An arginine on one of its helices is the landmark of this site on a STAS domain-containing protein from Streptomyces. The starting binder, an antibody Fv, meets it with loops from both the heavy chain (HC) and the light chain (LC).

Target: MTTSPDAEPHAASPSPGPRRTVRLALTGDLDHDTCGDLLRQVRLALREHEGAEELRLDCGELGAVDSMGLSTLLQIHREACRDGIGFRLDDIGPVLKRLLDLTGTYEHLHASQGPTTAADGQHP

Starting design: VH: EVKLDETGGGLVQPGRPMKLSCVASGFTFSRHNINWVRQSPEKGLEWVAQIYNPGLFYETYYSDSVKGRFTISRDDSKSSVYLQMNNLRAEDMGIYYCTSKGVSNFYWGQGTLVTVSA VL: DVVMTQTPLSLPVSLGDQASISCRSSQSLDEDDVEIELHWYLQKPGQSPKLLIYKVSNRASGVPDRFSGSGSGTDFTLKISRVEAEDLGVYFCSQDSETTQTFGGGTKLEIK

Here is the predicted structure of the unmutated complex.
């Protein structure tokens, strides 16, 4: 049992979403110092939510993402999809969106969502 | 209720092709990764091929014993997976199972028998 | 490349006995903070294999609590606390990676 959230500034505890969706809010920077802890937290969250069909990472409070951070997002996506769990990033800010576009990884990370964009149901 | 239903097995001469099919129901097929596993008295259970879901870009992997001869494919609109087997050999003989792997639910079909005989 | 070796090949028991089946991998399956993809199946005569235990120690749905799995590194064990007639058959372990699966050779649980 974790005793202090202050020791892990890069992600908050997983929160219950709709049945069969796991959500994790990302906070702080995602880099070589924090990526291992995030990966560990995601693995634990998916283990504790047996029957999960989707993992969503909320990026609204996410700071800077370096190449190790991007690699970690790619790894999380791969592990979720390998287990039959869909993956998406929510609340992507303009800086992260630009990084994903420049590296060509936005579509890659959302491949489990099919051809429909993240704006599903908002604008017909 | 989950179901995986393999068809297409039978008797085939060495060097000839055969195509196996597997139709799935009772679960979200497009999230699952699908494998073919075969069973023979001599080798027991032997993994043959795997195809990932669209989130992993339908990536495919093959055991060394079948590379270049077998092709796995899937059609998610029909909840189906296929195994095209070319240049069949005696060592390919066995019961072929379609398997579906999720987080905690690993499903196996009933199997379809492939007999390779001169 | 991982080879899975099961022992014993045949395990004769009396009903009510405890049974223990071993599965050994040719290389360590341990990974930091990653659950080991080591699984156990039972194949009853005339049936396809069915999952008993996934990721070393987790019982699949509907599997009685007399079945338990344990292990780490290269050594993994399936235990049956009190064997019942419905438990007879061939037990297989498997190790799954991103690109391959490898099965053990099987252990036949049979009446003495």
């Amino acid at each position: 049992m974790t005793t202090s959230p202050d020791a892990e500034p890069h992600a908050a505890s997983p929160s219950p979403g709709p049945r069969r969706t796991v959500r994790l809010a990302l906070t702080g920077d995602l880099d070589h110092d924090t990526c291992g802890d995030l990966l560990r937290q995601v693995r634990l969250a998916l283990r504790e939510h047996e029957g999960a069909e989707e993992l969503r990472l909320d990026c609204g409070e996410l700071g800077a993402v370096d190449s190790m951070g991007l690699s970690t997002l790619l790894q999380i996506h791969r592990e979720a999809c390998r287990d039959g769990i869909g993956f998406r990033l929510d609340d992507i800010g303009p800086v992260l969106k630009r990084l994903l576009d420049l590296t060509g990884t936005y579509e890659h990370l959302h491949a489990s969502q099919g051809p429909t964009t993240a704006a599903d149901g908002q604008h017909p | 209720e989950v179901k995986l239903d393999e068809t297409g097995g039978g008797l085939v001469q060495p060097g000839r092709p055969m195509k196996l099919s597997c139709v799935a129901s009772g679960f979200t097929f497009s999230r699952h990764n699908i494998n073919w596993v075969r069973q023979s008295p001599e080798k027991g259970l032997e993994w043959v091929a795997q195809i990932y879901n669209p989130g992993l870009f339908y990536e495919t992997y093959y055991s060394d014993s079948v590379k270049g001869r077998f092709t796995i494919s899937r059609d998610d609109s029909k909840s189906s997976v296929y195994l095209q087997m070319n240049n069949l050999r005696a060592e390919d003989m066995g019961i072929y199972y379609c398997t579906s792997k999720g987080v905690s639910n690993f499903y196996w079909g009933q199997g379809t028998l492939v007999t390779v005989s001169a | 490349d991982v080879v899975m070796t099961q022992t014993p090949l045949s395990l004769p028991v009396s009903l009510g006995d405890q049974a223990s089946i071993s599965c050994r991998s040719s290389q360590s399956l341990d990974e930091d903070d990653v659950e080991i993809e080591l699984h156990w199946y039972l194949q009853k005569p005339g049936q396809s294999p069915k999952l008993l235990i996934y990721k070393v120690s987790n019982r699949a749905s509907g599997v009685p609590d007399r079945f338990s799995g344990s292990g780490s590194g290269t050594d993994f064990t399936l235990k049956i606390s009190r064997v019942e007639a419905e438990d007879l058959g061939v037990y297989f372990c498997s190790q799954d990676s991103e690109t391959t699966q490898t099965f053990g050779g099987g252990t036949k649980l049979e009446i003495k």

All structures and binding effects here are computed rather than measured, so they may be mistaken. Numbering runs sequentially along each chain, and residues without an HC or LC label, such as that arginine, Arg82, belong to the target. Each mutant is made from the best design so far and compared with it.

Q: Does glutamine in place of HC Arg31 weaken or strengthen binding?

A: Neither; predicted binding is steady, and the mutation is not kept. In CDR-H1, the arginine lies against Gly84 and Gly86 and hydrogen-bonds to the Ser112 backbone. Glutamine stays against Gly86 but bonds to the backbones of Glu53 and Gly84. The binder shifts, and gains and losses elsewhere seem to cancel.

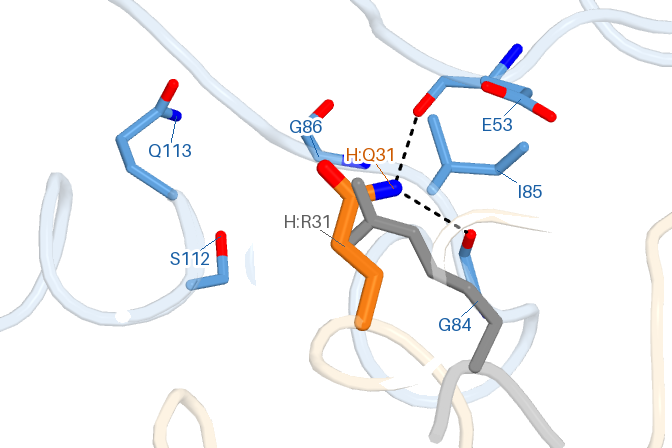
Glutamine (orange) in place of HC Arg31 (gray), with target residues in blue, including Glu53, Gly84, Gly86 and Ser112. Dashes in these pictures mark polar contacts in a single prediction; a bond that most other predictions lack is treated as absent in the text.

Q: Does tryptophan in place of HC Leu56 give a binder at least as good?

A: No, it is predicted to fall far short. This CDR-H2 leucine nestles against Arg78, Cys81 and Arg82, whereas the mutant cannot be placed reliably on the target. The indole may be too bulky to fit against the helix.

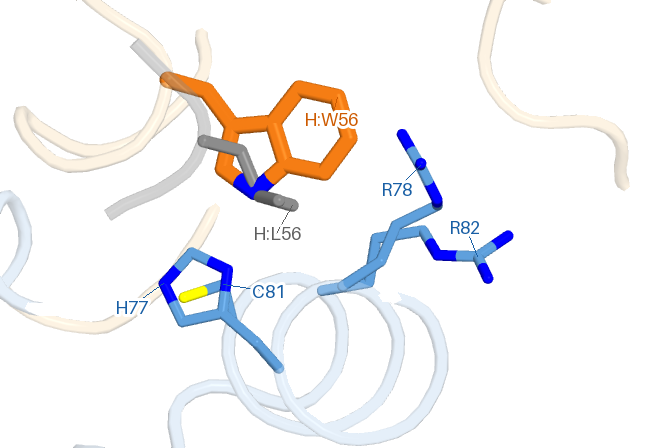
Tryptophan in place of HC Leu56, with His77, Arg78, Cys81 and Arg82.

Q: Would arginine in place of HC Asn33 make the binder better?

A: Probably not; it looks far worse. Both residues hydrogen-bond from CDR-H1 to the Arg82 backbone, but the mutant loses bonds to Ser112 and His77, along with the salt bridge from LC Glu98 to Arg78. A long, charged side chain may unsettle the surrounding fit.

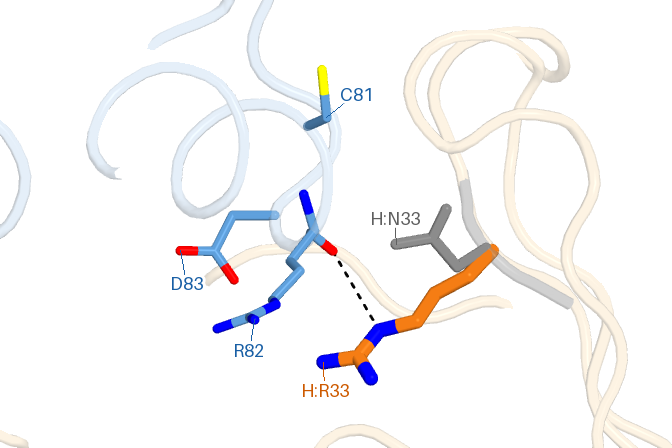
Arginine in place of HC Asn33, with Cys81, Arg82 and Asp83.

Q: Does aspartate in place of HC Asn33 weaken or strengthen binding?

A: It weakens predicted binding greatly, leaving no dependable pose. Aspartate matches asparagine in size but cannot donate a hydrogen bond to a backbone carbonyl. Taken with the arginine result, this suggests a need for a small, neutral donor.

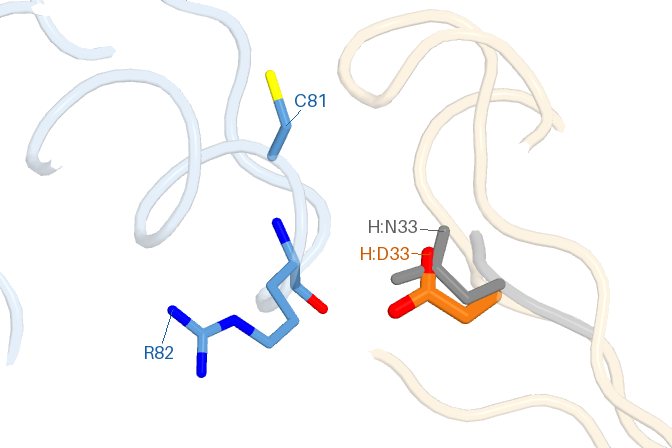
Aspartate in place of HC Asn33, laid onto the earlier pose, with Cys81 and Arg82.

Q: With phenylalanine in place of HC His32, does the mutant match the best design so far?

A: No, the prediction falls short. Neither ring makes steady contact with the target from this CDR-H1 position. LC Glu35 loses its salt bridge to Arg47, but the contacts do not explain why.

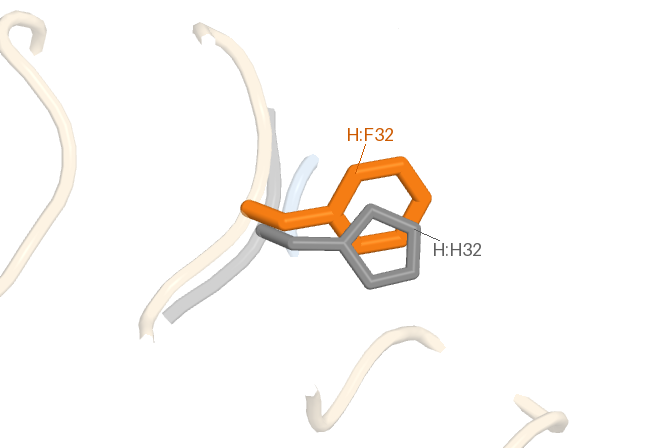
Phenylalanine in place of HC His32, with the old binder laid onto the new pose and no target residue close enough to draw.

Q: Would proline in place of HC Leu56, with tryptophan in place of LC Tyr54, improve the binder?

A: Probably not; it looks much worse, and its position on the target is uncertain. The pair removes the leucine that rests on the helix and the framework tyrosine that hydrogen-bonds to Glu50. Proline also constrains the loop, though either mutation could be responsible.

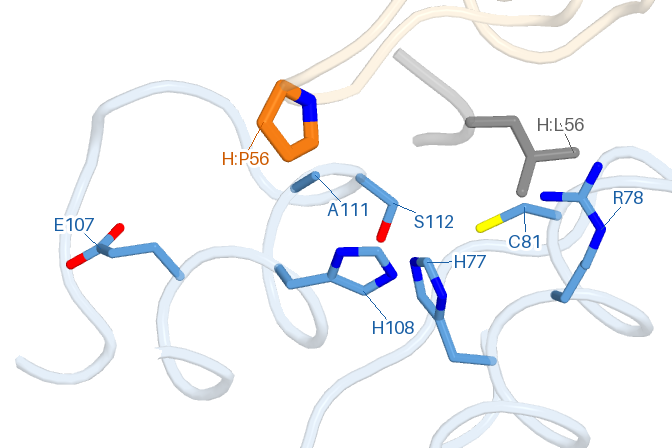
Proline in place of HC Leu56, laid onto the earlier pose, with target residues including His77, Arg78 and Cys81.

Q: Do asparagine in place of HC Gly55 and serine in place of HC Leu56 weaken or strengthen binding?

A: They weaken it in the prediction. The glycine's backbone bond to His77 gives way to asparagine touching Cys81 and bonding to the Gly84 backbone. Serine bonds to the Cys81 backbone but lacks leucine's packing, and the binder shifts. Polar contacts seem a poor trade here, though the two effects cannot be separated.

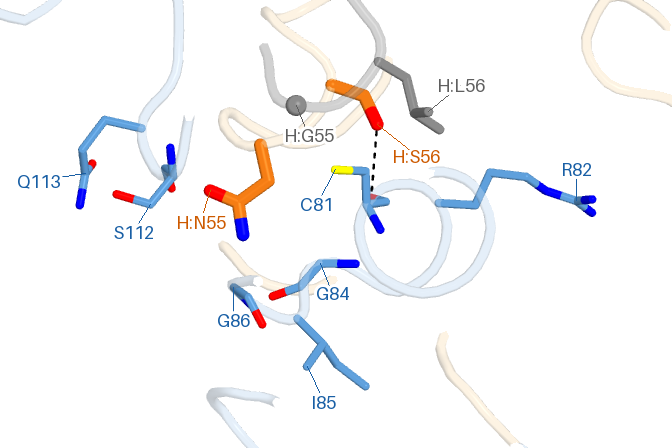
Asparagine in place of HC Gly55 and serine in place of HC Leu56, with target residues including Cys81, Arg82 and Gly84.

Q: Does a mutant with phenylalanine in place of HC Pro54 and leucine in place of HC Phe57 hold its own?

A: No, it is expected to be far weaker. Where proline only grazes Ala111, the new ring lies against Ala111, Gly114 and Pro115. However, the original phenylalanine's packing on His77, His108 and Ala111 dwindles to leucine brushing His108. The binder shifts and loses hydrogen bonds, so the losses from this CDR-H2 pair apparently outweigh the gain.

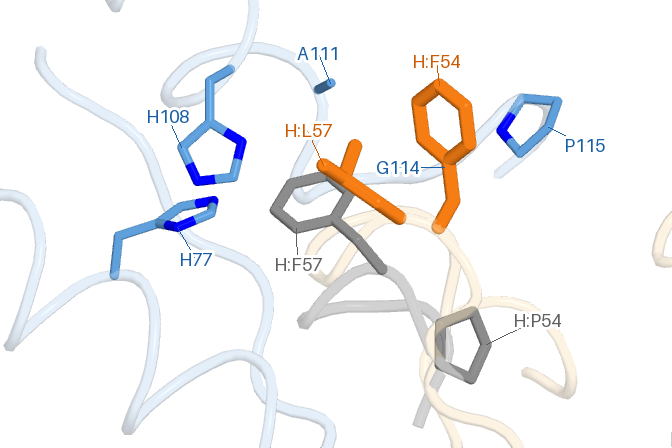
Phenylalanine in place of HC Pro54 and leucine in place of HC Phe57, with His77, His108, Ala111, Gly114 and Pro115.

Q: Would tryptophan in place of HC Glu59 make the binder better?

A: Probably not; it looks far worse. The CDR-H2 glutamate forms a salt bridge with Arg78, while the mutant has no trustworthy pose. Lost charge, added bulk or both could be the cause.

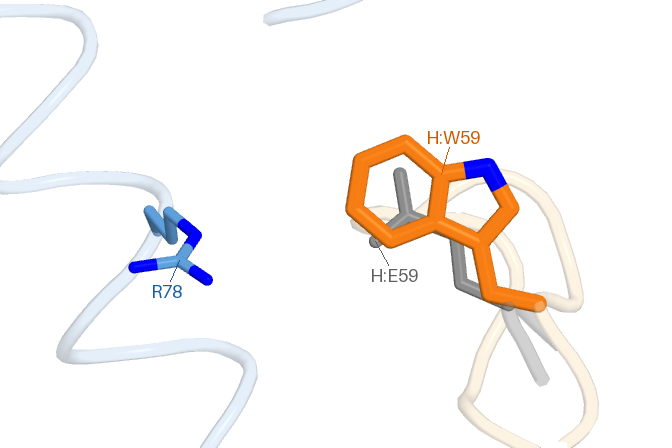
Tryptophan in place of HC Glu59, with Arg78.

Q: Does tyrosine in place of HC Phe57 weaken or strengthen binding?

A: It weakens modelled binding. Tyrosine touches and hydrogen-bonds to His108, but gives up phenylalanine's contact with His77 and Ala111, and HC Gly55 loses its bond to His77. The hydroxyl may draw the ring out of a better position.

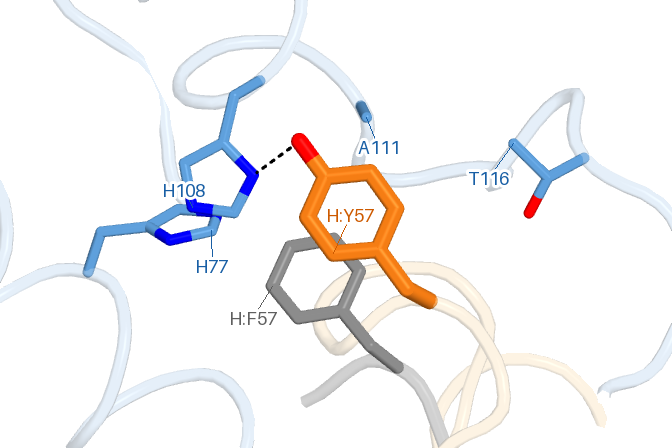
Tyrosine in place of HC Phe57, with His77, His108, Ala111 and Thr116.

Q: With proline in place of HC Leu56 and phenylalanine in place of HC Glu59, is the binder at least as good?

A: No, it is computed to fall well short, with no reliable placement. The leucine's packing and the glutamate's salt bridge both involve Arg78, so the pair may loosen the hold on that helix. Neither mutation can be blamed alone.

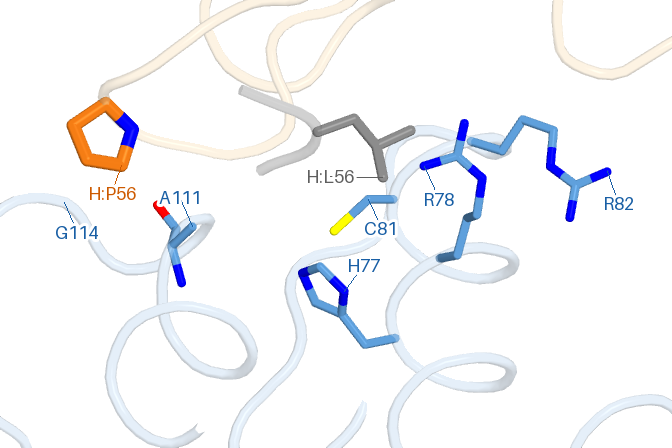
Proline in place of HC Leu56, laid onto the earlier pose, with target residues including Arg78, Cys81 and Arg82.

Q: Would asparagine in place of LC Tyr54 improve the binder?

A: Probably not; it looks unchanged and is not carried forward. The shorter side chain loses the hydrogen bond to Glu50 and makes no steady contact of its own. That bond appears dispensable.

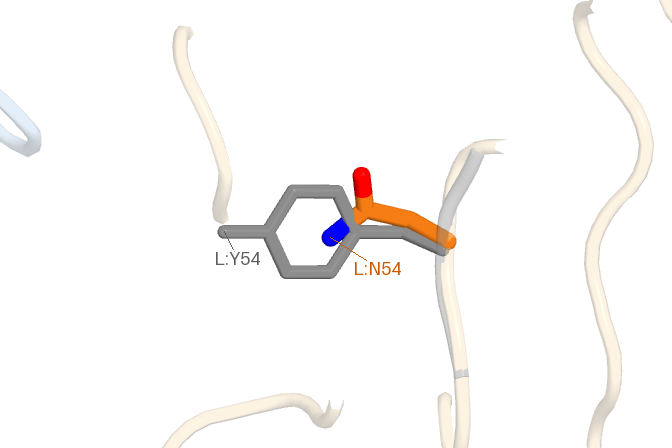
Asparagine in place of LC Tyr54, with the old binder laid onto the new pose and no target residue close enough to draw.

Q: Does asparagine in place of LC Asp33 weaken or strengthen binding?

A: It strengthens predicted binding, and this becomes the best design so far. The CDR-L1 aspartate forms a salt bridge with Arg40. Asparagine instead rests on Leu39 and uses its backbone to hydrogen-bond with Arg43 and Gln75. Elsewhere, HC Thr28 gains a bond to Glu53 and HC Arg31 a salt bridge to Glu54. Shedding the charge may let the loop settle more favorably.

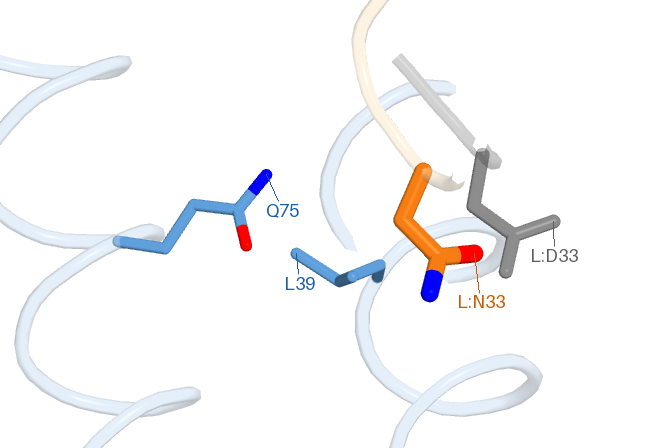
Asparagine in place of LC Asp33, with the old binder laid onto the new pose, beside Leu39 and Gln75.

Q: Does a mutant with leucine in place of HC Val103 and lysine in place of HC Ser104 match the best design so far?

A: Yes, it is predicted to surpass it, and both CDR-H3 mutations are kept. Valine touches Leu46, Arg47, Asp83 and Ile85; leucine keeps Leu46 and Asp83 and makes a backbone-to-backbone bond with Asp83. Serine only skims Glu50, whereas lysine lies along Arg47 and bonds to its backbone. Longer side chains may fit better here, but the credit belongs to the pair.

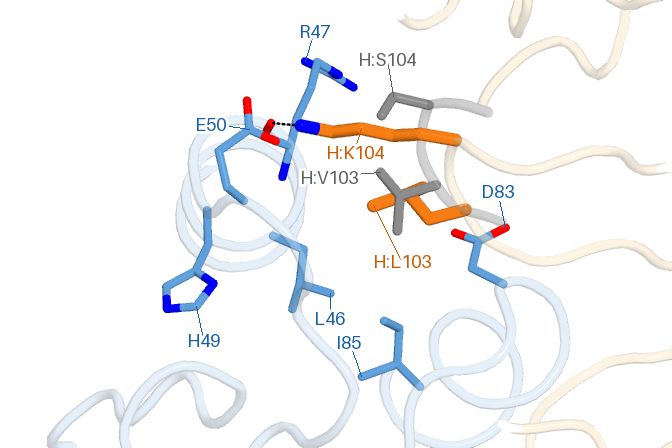
Leucine in place of HC Val103 and lysine in place of HC Ser104, with target residues including Leu46, Arg47, Glu50 and Asp83.

Q: Would leucine in place of HC Lys104, with glycine in place of LC Asn33, make the binder better?

A: Probably not; it looks far worse, without a convincing pose. Leucine's side chain cannot hydrogen-bond to the Arg47 backbone, and glycine has no side chain to rest on Leu39. Either loss might matter.

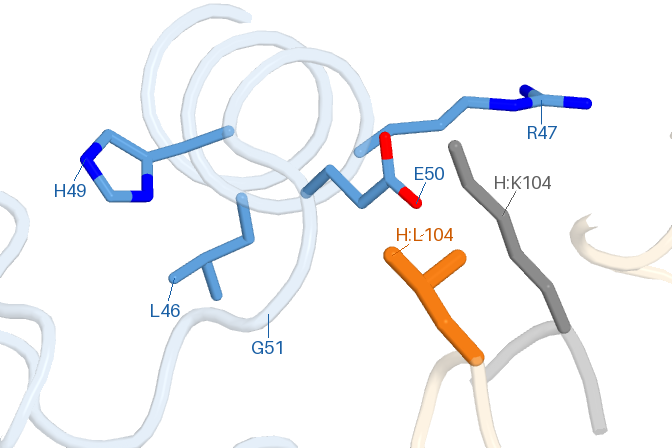
Leucine in place of HC Lys104, with target residues including Leu46, Arg47 and Glu50.

Q: Do histidine in place of HC Arg31 and phenylalanine in place of HC Pro54 weaken or strengthen binding?

A: They are predicted to weaken it. Histidine keeps contact with Gly84 and the bond to the Glu53 backbone, but loses arginine's hold on Glu54, Gly86 and Ser112. Phenylalanine, like proline, hardly reaches Ala111. The lost arginine contacts are a plausible cause, though neither mutation is tested alone.

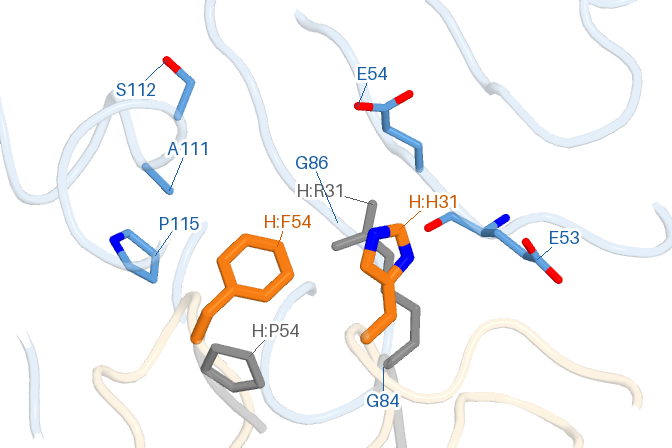
Histidine in place of HC Arg31 and phenylalanine in place of HC Pro54, with target residues including Glu53, Glu54, Ala111 and Ser112.

Q: Does glutamine in place of LC Asp96 give a binder at least as good?

A: Yes, the prediction is about level, but the mutation is not kept. Both residues only brush Arg82 from CDR-L3. LC Glu37 gains a salt bridge to Arg82, which may make up for the charge removed.

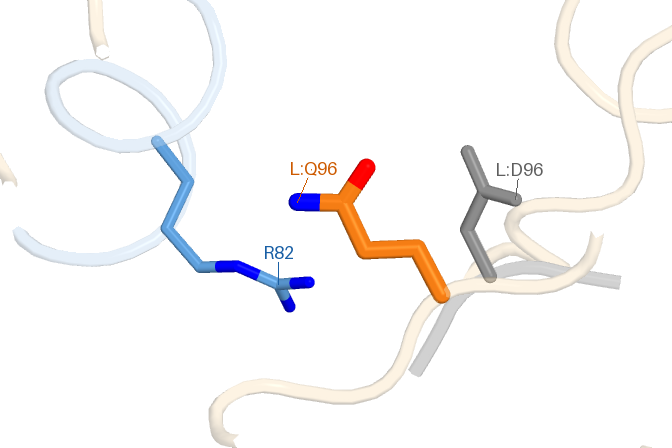
Glutamine in place of LC Asp96, with Arg82.

The best design overall has asparagine in place of LC Asp33, leucine in place of HC Val103 and lysine in place of HC Ser104. It is predicted to bind far better than the starting design, with a confidently modelled interface.

Final design: VH: EVKLDETGGGLVQPGRPMKLSCVASGFTFSRHNINWVRQSPEKGLEWVAQIYNPGLFYETYYSDSVKGRFTISRDDSKSSVYLQMNNLRAEDMGIYYCTSKGLKNFYWGQGTLVTVSA VL: DVVMTQTPLSLPVSLGDQASISCRSSQSLDEDNVEIELHWYLQKPGQSPKLLIYKVSNRASGVPDRFSGSGSGTDFTLKISRVEAEDLGVYFCSQDSETTQTFGGGTKLEIK

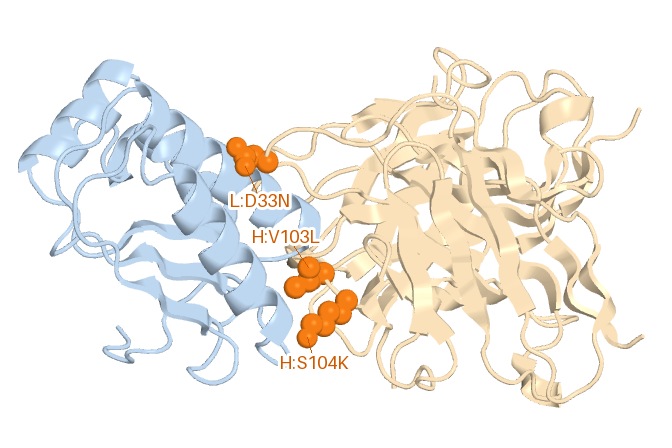
The final complex, with the target pale blue, the binder pale orange and the side chains that differ from the start as orange spheres.

The predictions favor a close fit around the helix bearing Arg78, Cys81 and Arg82. That means a small, neutral hydrogen-bond donor at HC position 33, leucine at HC 56 and phenylalanine at HC 57 against His108 and Ala111, with LC Glu98 pairing with both arginines. On the helix from Leu39 to Arg47, they favor neutral asparagine at LC 33 and the combination of HC Leu103 and Lys104. HC Arg31 suits the acidic edge at Glu53 and Glu54, although glutamine does about as well in the starting design. LC positions 54 and 96 tolerate the neutral amides tried.

The predictions argue against either charge at HC 33, phenylalanine at HC 32, tyrosine at HC 57 and tryptophan at HC 56 or 59. Every mutant that replaces HC Leu56 fares worse, so it is best left alone. They also caution against choosing by charge alone: this site is rich in arginine, yet giving up a salt bridge to Arg40 improves predicted binding.